# Fitting a minibinder to the loops and arginines of NosL

A phenylalanine sits in a loop of NosL, the nitrous oxide reductase accessory protein of Pseudomonadota, in a site that also holds methionines and many arginines. A 92-residue minibinder faces it with four strands. All structures and binding effects here come from computation rather than measurement.

Target sequence: MDRRTLFKGLLALTVVGQAEAAEPAAGRGAEPGADPAPLDHELEKYPRCVVCNMDRRRFHYARHLTHYADDHVDGTCSLECTAEMMLRERRRGFKAIYGPDYGADGEPKPLVDVAAATYLLGSRLPGTMTRRSKYVFADPVAAQRVRQEQGGELATFDEALAASMAEKAEQLGRRYRNDQERLRRKKDGAAS

Starting binder: QKAVYAEIYKLDNGSKLMIIIVEPYPGVYEVYLHYQDKDGNVVNEVIDLDAKDRKELAKKIKDEIKDEIISKVKENNKELEEIADEVAKEIL

Predicted complex (target, then binder):
Amino acid sequence: MDRRTLFKGLLALTVVGQAEAAEPAAGRGAEPGADPAPLDHELEKYPRCVVCNMDRRRFHYARHLTHYADDHVDGTCSLECTAEMMLRERRRGFKAIYGPDYGADGEPKPLVDVAAATYLLGSRLPGTMTRRSKYVFADPVAAQRVRQEQGGELATFDEALAASMAEKAEQLGRRYRNDQERLRRKKDGAAS
Amino acid sequence: QKAVYAEIYKLDNGSKLMIIIVEPYPGVYEVYLHYQDKDGNVVNEVIDLDAKDRKELAKKIKDEIKDEIISKVKENNKELEEIADEVAKEIL
């Protein structure tokens, strides 16, 4: 039964993945999380999403990396988790954000600066942590070709980020409504 | 928020099924199902569930895959049923 993508990293995850973080490329006085060169060995340093703990190697084609002004770094599995961390950590300031160039050959997809990238939103390619997919391209010509094949709309990083935030707001509304339904069923299910 | 399950299945005919389950709060789950057939047709579902334990979660996930993917896709039923069984087993 070999119809699965290699998931196994199994890795089991568990035990430790917590990186030993590693290389303290940090400067003097910096706390242990500072990393002035976050792209060097990035998946070894940041193997799991800081929000949801998903494996960034397996979801390499959607992963993002946020480099803050104080050299703190967040690895995420998707733009959706990136948007969440950008809100939480906004007071640090942003130095750069990187996304995976889907148009590049090979795996894992290389990270590129999102400020110059083209996003493809809402194509038939799978979304990660979202219904509406968001894929990143260093080359806008590659983005247009994939759009022709898979649908969707071309966008900037800012537009993709705004879409992710709007989708998270909708998700929160659904969660509230579901919580109200659970309360109603629990009340109705009690023996009265 | 943590991921309880995340997998991408490639079916024999080239179709793909992606399943992601996260637990944003204890006993509360968000389930992302993405199926794309080899012709590019897509079924996407985001499902909110609650479950008191992994046994209940596994049963509900199996039911959701049947209801939201298998019933709508109308192909690969045997393979998709096997995947649903595997997912349920791995959640336990």
């Amino acid at each position: 039964m070999d119809r699965r993508t290699l998931f196994k990293g199994l890795l089991a995850l568990t035990v430790v993945g917590q990186a030993e973080a590693a290389e303290p490329a940090a400067g003097r006085g910096a706390e242990p999380g500072a990393d002035p060169a976050p792209l060097d060995h990035e998946l070894e340093k940041y193997p799991r999403c800081v929000v949801c703990n998903m494996d960034r190697r397996r979801f390499h084609y959607a992963r993002h990396l946020t480099h803050y002004a104080d050299d703190h770094v967040d690895g995420t599995c998707s733009l959706e988790c990136t948007a969440e961390m950008m809100l939480r950590e906004r007071r640090r300031g942003f130095k750069a954000i990187y996304g995976p160039d889907y148009g590049a050959d090979g795996e894992p997809k290389p990270l590129v600066d999102v400020a110059a990238a083209t996003y493809l939103l809402g194509s038939r390619l799978p979304g990660t942590m979202t219904r509406r997919s968001k894929y990143v391209f260093a080359d806008p010509v590659a983005a247009q070709r994939v759009r022709q094949e898979q649908g969707g709309e071309l966008a900037t990083f800012d537009e993709a980020l705004a879409a992710s935030m709007a989708e998270k707001a909708e998700q929160l509304g659904r969660r509230y409504r579901n919580d109200q339904e659970r309360l109603r069923r629990k009340k109705d299910g009690a023996a009265s | 928020q943590k991921a309880v399950y995340a997998e991408i299945y490639k079916l024999d005919n080239g179709s793909k099924l992606m399943i992601i389950i996260v637990e944003p709060y204890p006993g509360v789950y968000e389930v992302y199902l993405h199926y794309q057939d080899k012709d590019g047709n897509v079924v996407n579902e985001v499902i909110d569930l609650d479950a008191k334990d992994r046994k209940e979660l596994a049963k509900k996930i199996k039911d959701e895959i049947k209801d939201e993917i298998i019933s709508k896709v109308k192909e690969n039923n045997k393979e998709l049923e096997e995947i649903a069984d595997e997912v349920a087993k791995e959640i336990l």

Each candidate makes substitutions in the incumbent, the best binder so far, and is compared with it.

## The arginines of the site

What does Glu7→Leu do in the binder's first strand? It is strongly disfavored by the calculation. Glu7 forms a salt bridge with target Arg58, which leucine cannot do, and the candidate has no reliable docked structure. Losing that charge pair is the likely cause.

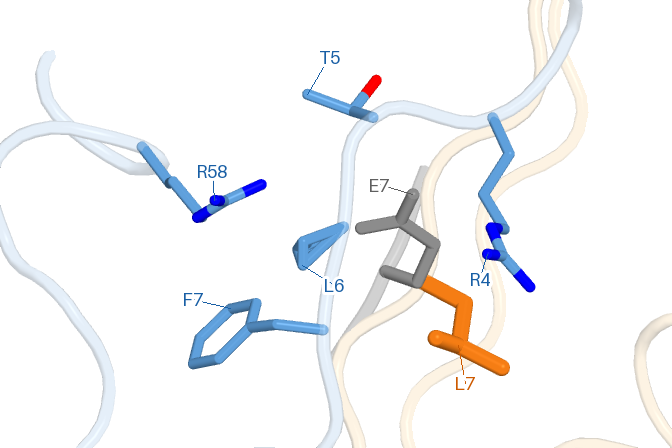
Glu7→Leu with target Arg58, Arg4 and Phe7, the old side chain in gray, the new in orange and target residues in blue. The close-ups each come from a single predicted structure, whose polar contacts are dashed; the text follows the consensus of the predictions, so the two can differ.

How does Glu30→Lys fare in the third strand? It ranks far worse. Glu30 hydrogen-bonds to target Gln171 and pairs with Arg175. Lysine brings positive charge to an already positive helix, which probably explains why the model cannot place this binder with confidence.

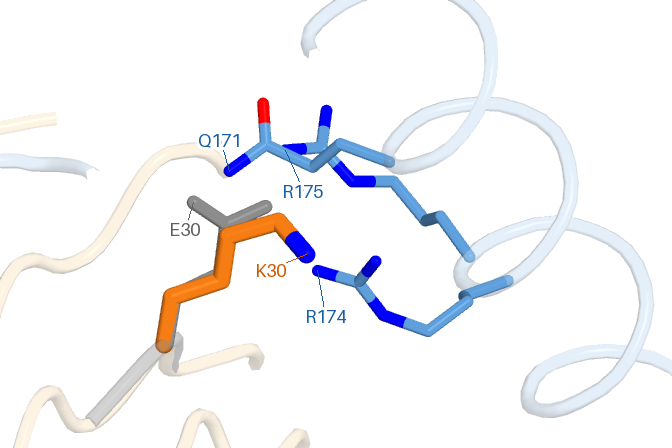
Glu30→Lys overlaid on the earlier pose, with target Gln171, Arg174 and Arg175.

And Asp48→His, in the fourth strand? This candidate is much less likely to bind, by the model. Asp48 makes a salt bridge with target Arg174, and a mostly neutral histidine is presumably a poor replacement. No trustworthy complex emerges.

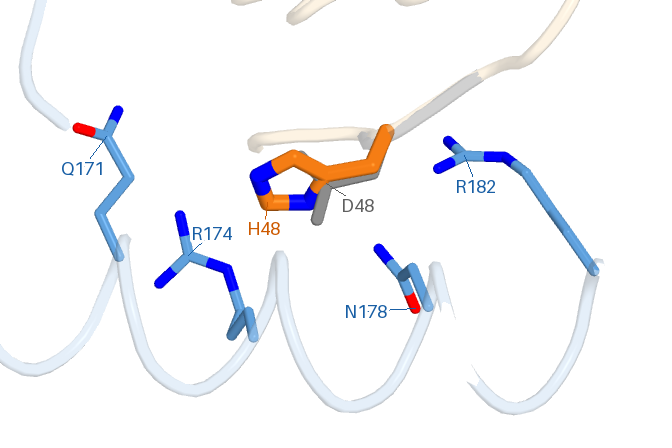
Asp48→His overlaid on the earlier pose, with target Arg174, Asn178 and Arg182.

What comes of Val28→Lys in the third strand? It is predicted to be harmless, though no improvement. Valine only grazes target Arg182, while lysine lies near the like charge of Arg175. The binder moves, and Glu30 loses its hydrogen bond to target Gln171, but Tyr32 reaches target Lys168 and Asp48 pairs with Arg175. These changes may cancel, and the starting design remains the incumbent.

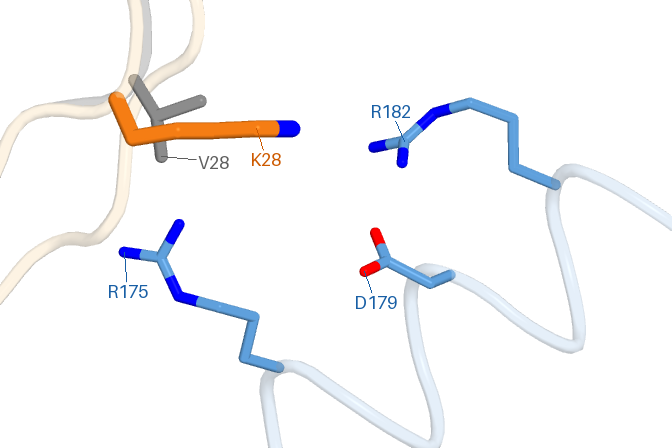
Val28→Lys with target Arg175, Asp179 and Arg182.

## The binder's sheet and loops

What happens with Ala3→Val + Gln36→Arg? The pair is far inferior by the score. Ala3, in the first strand, bonds backbone to backbone with target Cys52 and rests against Met54. Gln36, in the third, hydrogen-bonds to the backbone of target Arg124. The candidate's placement is uncertain, and either crowding by valine or repulsion between arginines could be responsible.

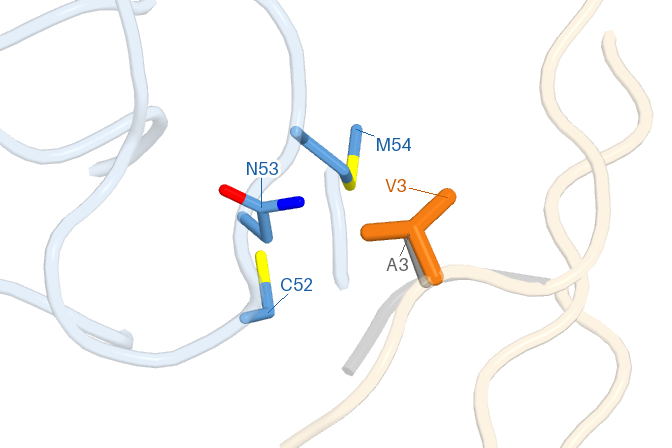
Ala3→Val overlaid on the earlier pose, with target Cys52, Asn53 and Met54.

What about Met18→Gln + Asn44→Val? The pair is favored by the calculation and becomes the incumbent. Met18, in the second strand, lies against target Phe59 and Pro126. In a shifted pose, glutamine keeps the Phe59 contact and hydrogen-bonds to target Tyr61 and the Gly127 backbone. In the fourth strand, Val44 touches target Arg131 as asparagine did and adds a backbone hydrogen bond to it. Either substitution could supply the gain.

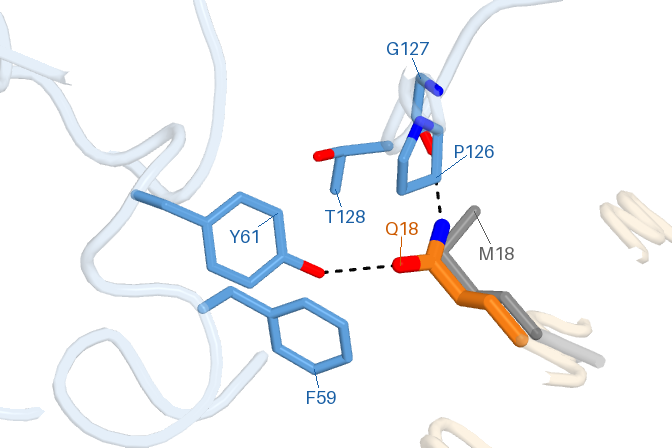
Met18→Gln with target Phe59, Tyr61, Pro126 and Gly127.

Does Asn13→Asp, in a binder loop, make a difference? It ranks about level with the incumbent and is not kept. Neither residue has a lasting contact with the target, so the new charge seems to lack a partner. A backbone hydrogen bond gained between binder Gln1 and target Cys52 brings no evident advantage.

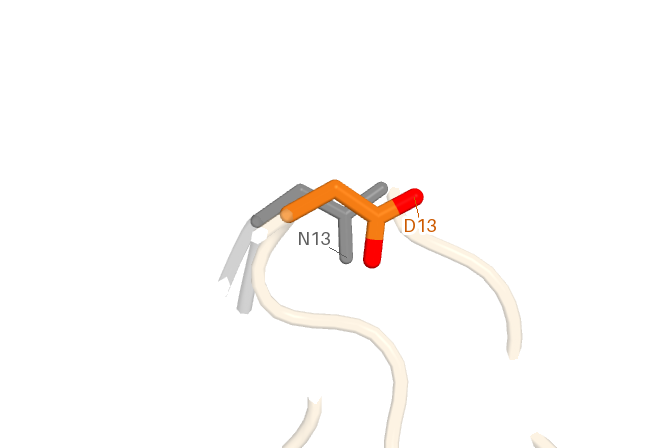
Asn13→Asp, with no target residue near enough to draw.

Where does Gln18→Ser leave the design? It is predicted to be very harmful. Serine merely brushes target Gly127, giving up glutamine's hydrogen bonds and its contact with target Phe59. It is polar, but apparently too short to span the gap.

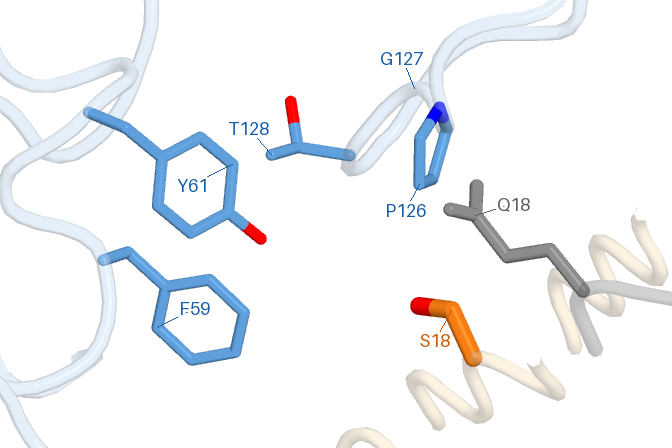
Gln18→Ser with target Phe59, Tyr61 and Gly127.

## The central strands and their neighbors

How is Glu30→His judged? It ranks worse. Histidine trades the bonds to target Gln171 and Arg175 for contact with Met129 and a hydrogen bond to its backbone. The binder resettles, and its Tyr32 lets go of Met129 and Gln171. Together with the lysine result, this suggests that position 30 needs its negative charge.

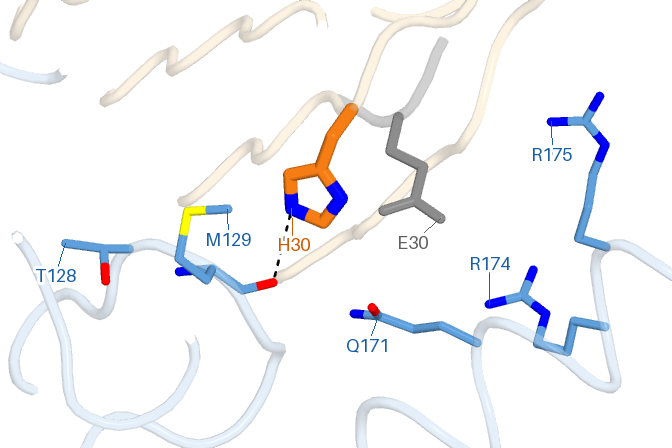
Glu30→His with target Met129, Gln171 and Arg175.

What is the effect of Ala6→Val + Val42→Glu? The calculation heavily disfavors the pair. Ala6, in the first strand, nestles against target Met54 and Phe59, and Val42, in the fourth, leans on target Arg124. Glutamate might seem a natural partner for arginine, yet no dependable complex is found. Valine may overfill the alanine's space, but the effects cannot be separated.

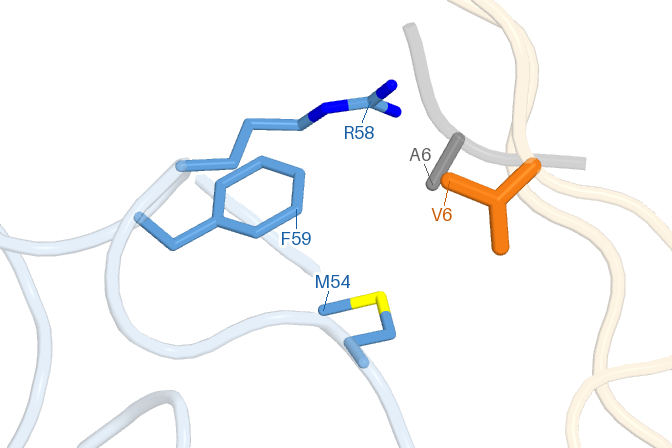
Ala6→Val with target Met54, Arg58 and Phe59.

How do Val28→Tyr + Tyr32→Thr perform in the third strand? Together they make the binder less likely to bind, by the model. In an altered pose, Tyr28 gains a hydrogen bond to target Arg174. Tyr32 had covered target Met129 and Thr130 and bonded to Gln171, whereas threonine hardly reaches Thr128. Losing the large ring is a plausible cause, although it is not tested alone.

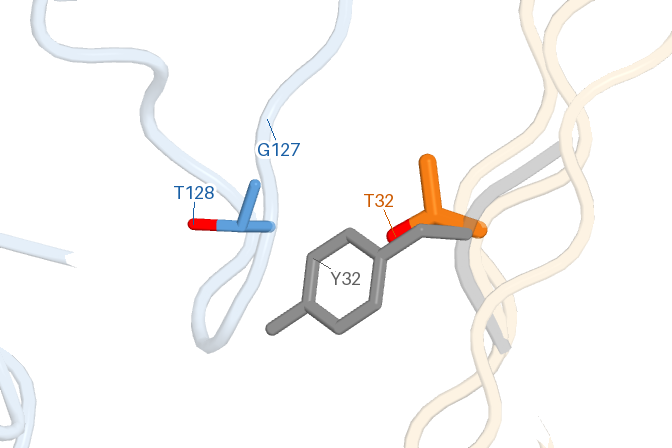
Tyr32→Thr with target Gly127 and Thr128, the old binder overlaid on the new pose.

What does Gln18→Asn yield? The candidate is inferior by the score. Asparagine has the same amide on a chain one carbon shorter. It keeps the hydrogen bond to target Tyr61 but misses Phe59 and the Gly127 backbone. Its milder setback than serine's fits the idea that both reach and hydrogen bonding matter here.

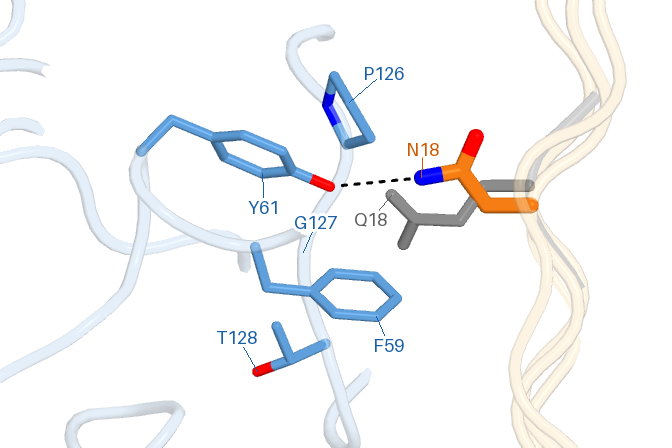
Gln18→Asn with target Phe59, Tyr61 and Gly127.

## The first strand and the rest of the sheet

How does Ala3→Arg + Ala6→Val turn out? It ranks much worse. Arg3 loses alanine's contacts with target Cys52 and Met54 and lands near target Arg48 and Arg58, which should repel it. Val6 still touches Met54 and Phe59 and gains a backbone hydrogen bond to Arg58, but the binder is displaced and its Ile8 leaves target Phe59 and Tyr61. Either substitution could contribute.

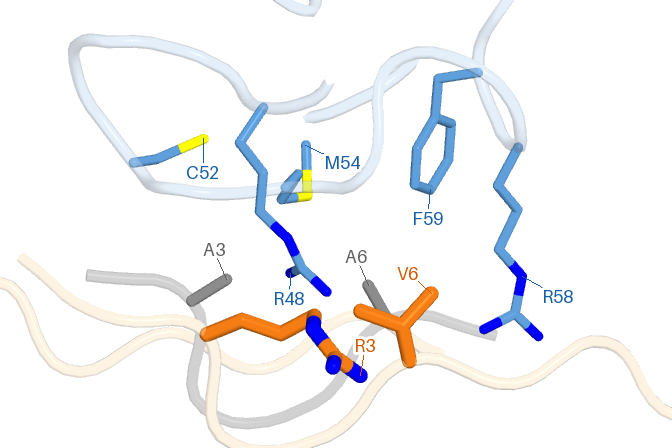
Ala3→Arg + Ala6→Val with target Arg48, Cys52, Met54, Arg58 and Phe59.

What of Ala6→Pro? The prediction is that it does great harm. Proline touches target Phe59 and makes a backbone hydrogen bond to Arg58, but loses Met54. As the binder shifts, Ile8 parts from target Phe59 and Tyr61, and Gln18 loses its bond to Tyr61. The rigid ring, bulkier than alanine and lacking a backbone NH, probably distorts the strand's fit.

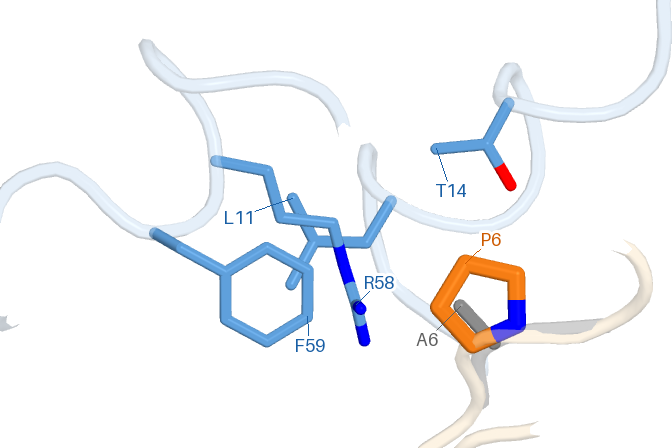
Ala6→Pro with target Arg58 and Phe59, the old binder overlaid on the new pose.

What does the calculation make of Val28→Asp? It is neither favored nor disfavored, so the incumbent stays. Aspartate replaces a glancing contact with target Arg182 by a salt bridge to Arg175, and in the adjusted pose binder Glu30 pairs with target Lys168. The contacts do not explain why this earns nothing, but position 28 appears to accept either charge.

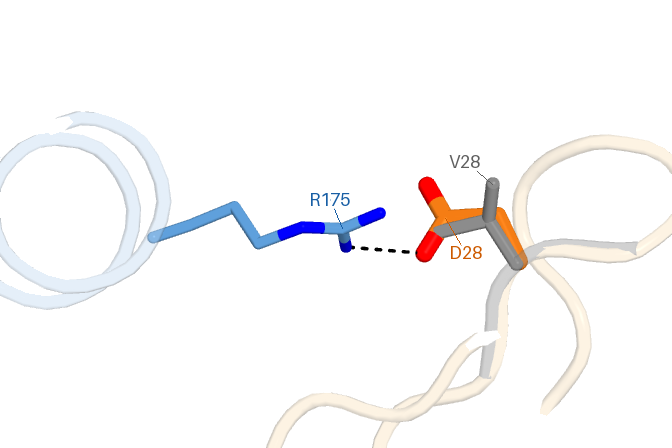
Val28→Asp with target Arg175, the old binder overlaid on the new pose.

What follows from Ile20→Tyr + Glu45→Asp? The candidate is far less likely to bind, by the model. Ile20, in the second strand, fits against target Met54, Phe59 and Thr128, and tyrosine exchanges Thr128 for Met129. In the fourth strand, Asp45 turns a faint contact with target Arg131 into a salt bridge. However, binder Ile8, Tyr32 and His34 lose their contacts with target Tyr61, Gln171 and Leu125, respectively. Tyrosine's bulk may disturb them, though the pairing leaves this open.

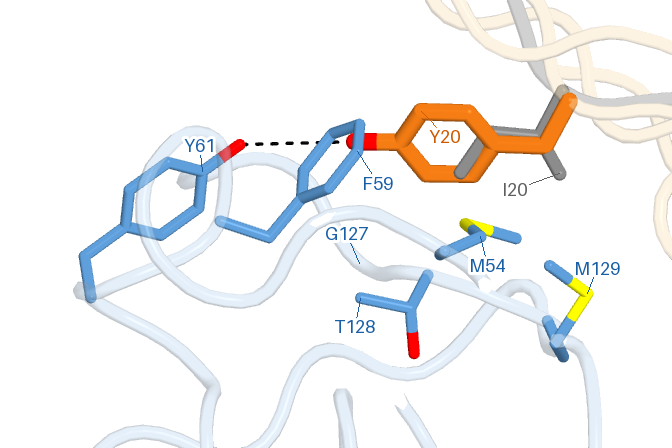
Ile20→Tyr with target Met54, Phe59, Thr128 and Met129.

What does Glu7→Asp bring? It is far superior by the score and becomes the incumbent. Aspartate keeps the salt bridge to target Arg58. The pose adjusts, and neighboring binder Ile8 now lies against Arg58 and forms a backbone hydrogen bond with it. The shorter acid may draw the strand closer while preserving the charge that leucine removed.

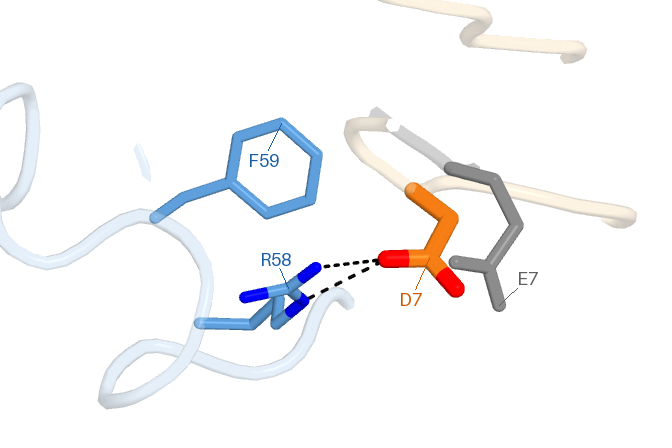
Glu7→Asp with target Arg58 and Phe59.

And how does Ala6→Arg fare? It is sharply disfavored by the calculation. A long, charged side chain replaces a methyl group tucked against target Met54 and Phe59, and the model finds no convincing arrangement. As with valine and proline, there may be too little room.

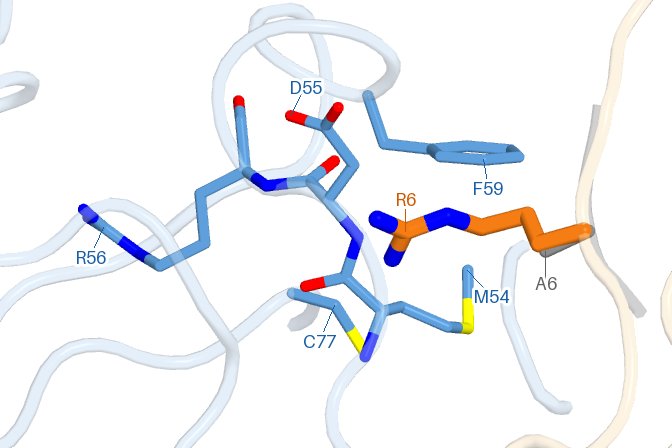
Ala6→Arg overlaid on the earlier pose, with target Met54, Asp55, Arg56 and Phe59.

## The whole interface

The best design carries Glu7→Asp + Met18→Gln + Asn44→Val. It ranks far better than the start, and its interface is predicted with confidence.

Final binder: QKAVYADIYKLDNGSKLQIIIVEPYPGVYEVYLHYQDKDGNVVVEVIDLDAKDRKELAKKIKDEIKDEIISKVKENNKELEEIADEVAKEIL

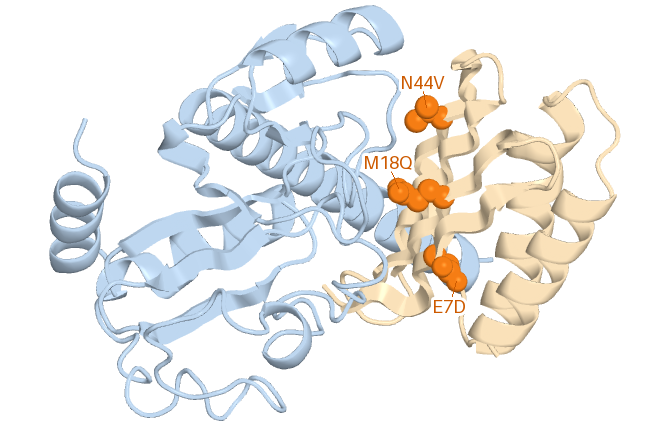
The final complex, with the target in pale blue, the binder in pale orange and side chains that differ from the start as orange spheres.

Around target Met54 and Phe59, the predictions favor compact nonpolar binder residues: alanine at 6 and, on evidence from paired substitutions only, alanine at 3 and isoleucine at 20. At 18 they favor glutamine, long enough to touch target Phe59 while bonding to Tyr61 and Gly127. Binder Tyr32 also seems worth keeping against target Met129 and Thr130.

The predictions also favor acids at binder positions 7, 30 and 48, facing target Arg58, Arg175 and Arg174, with aspartate preferred over glutamate at 7. Positions 13 and 28 look tolerant, and an extra salt bridge need not help. What the predictions advise against is removing those acids, shortening Gln18, or putting bulk, proline or positive charge into the alanine positions of the first strand.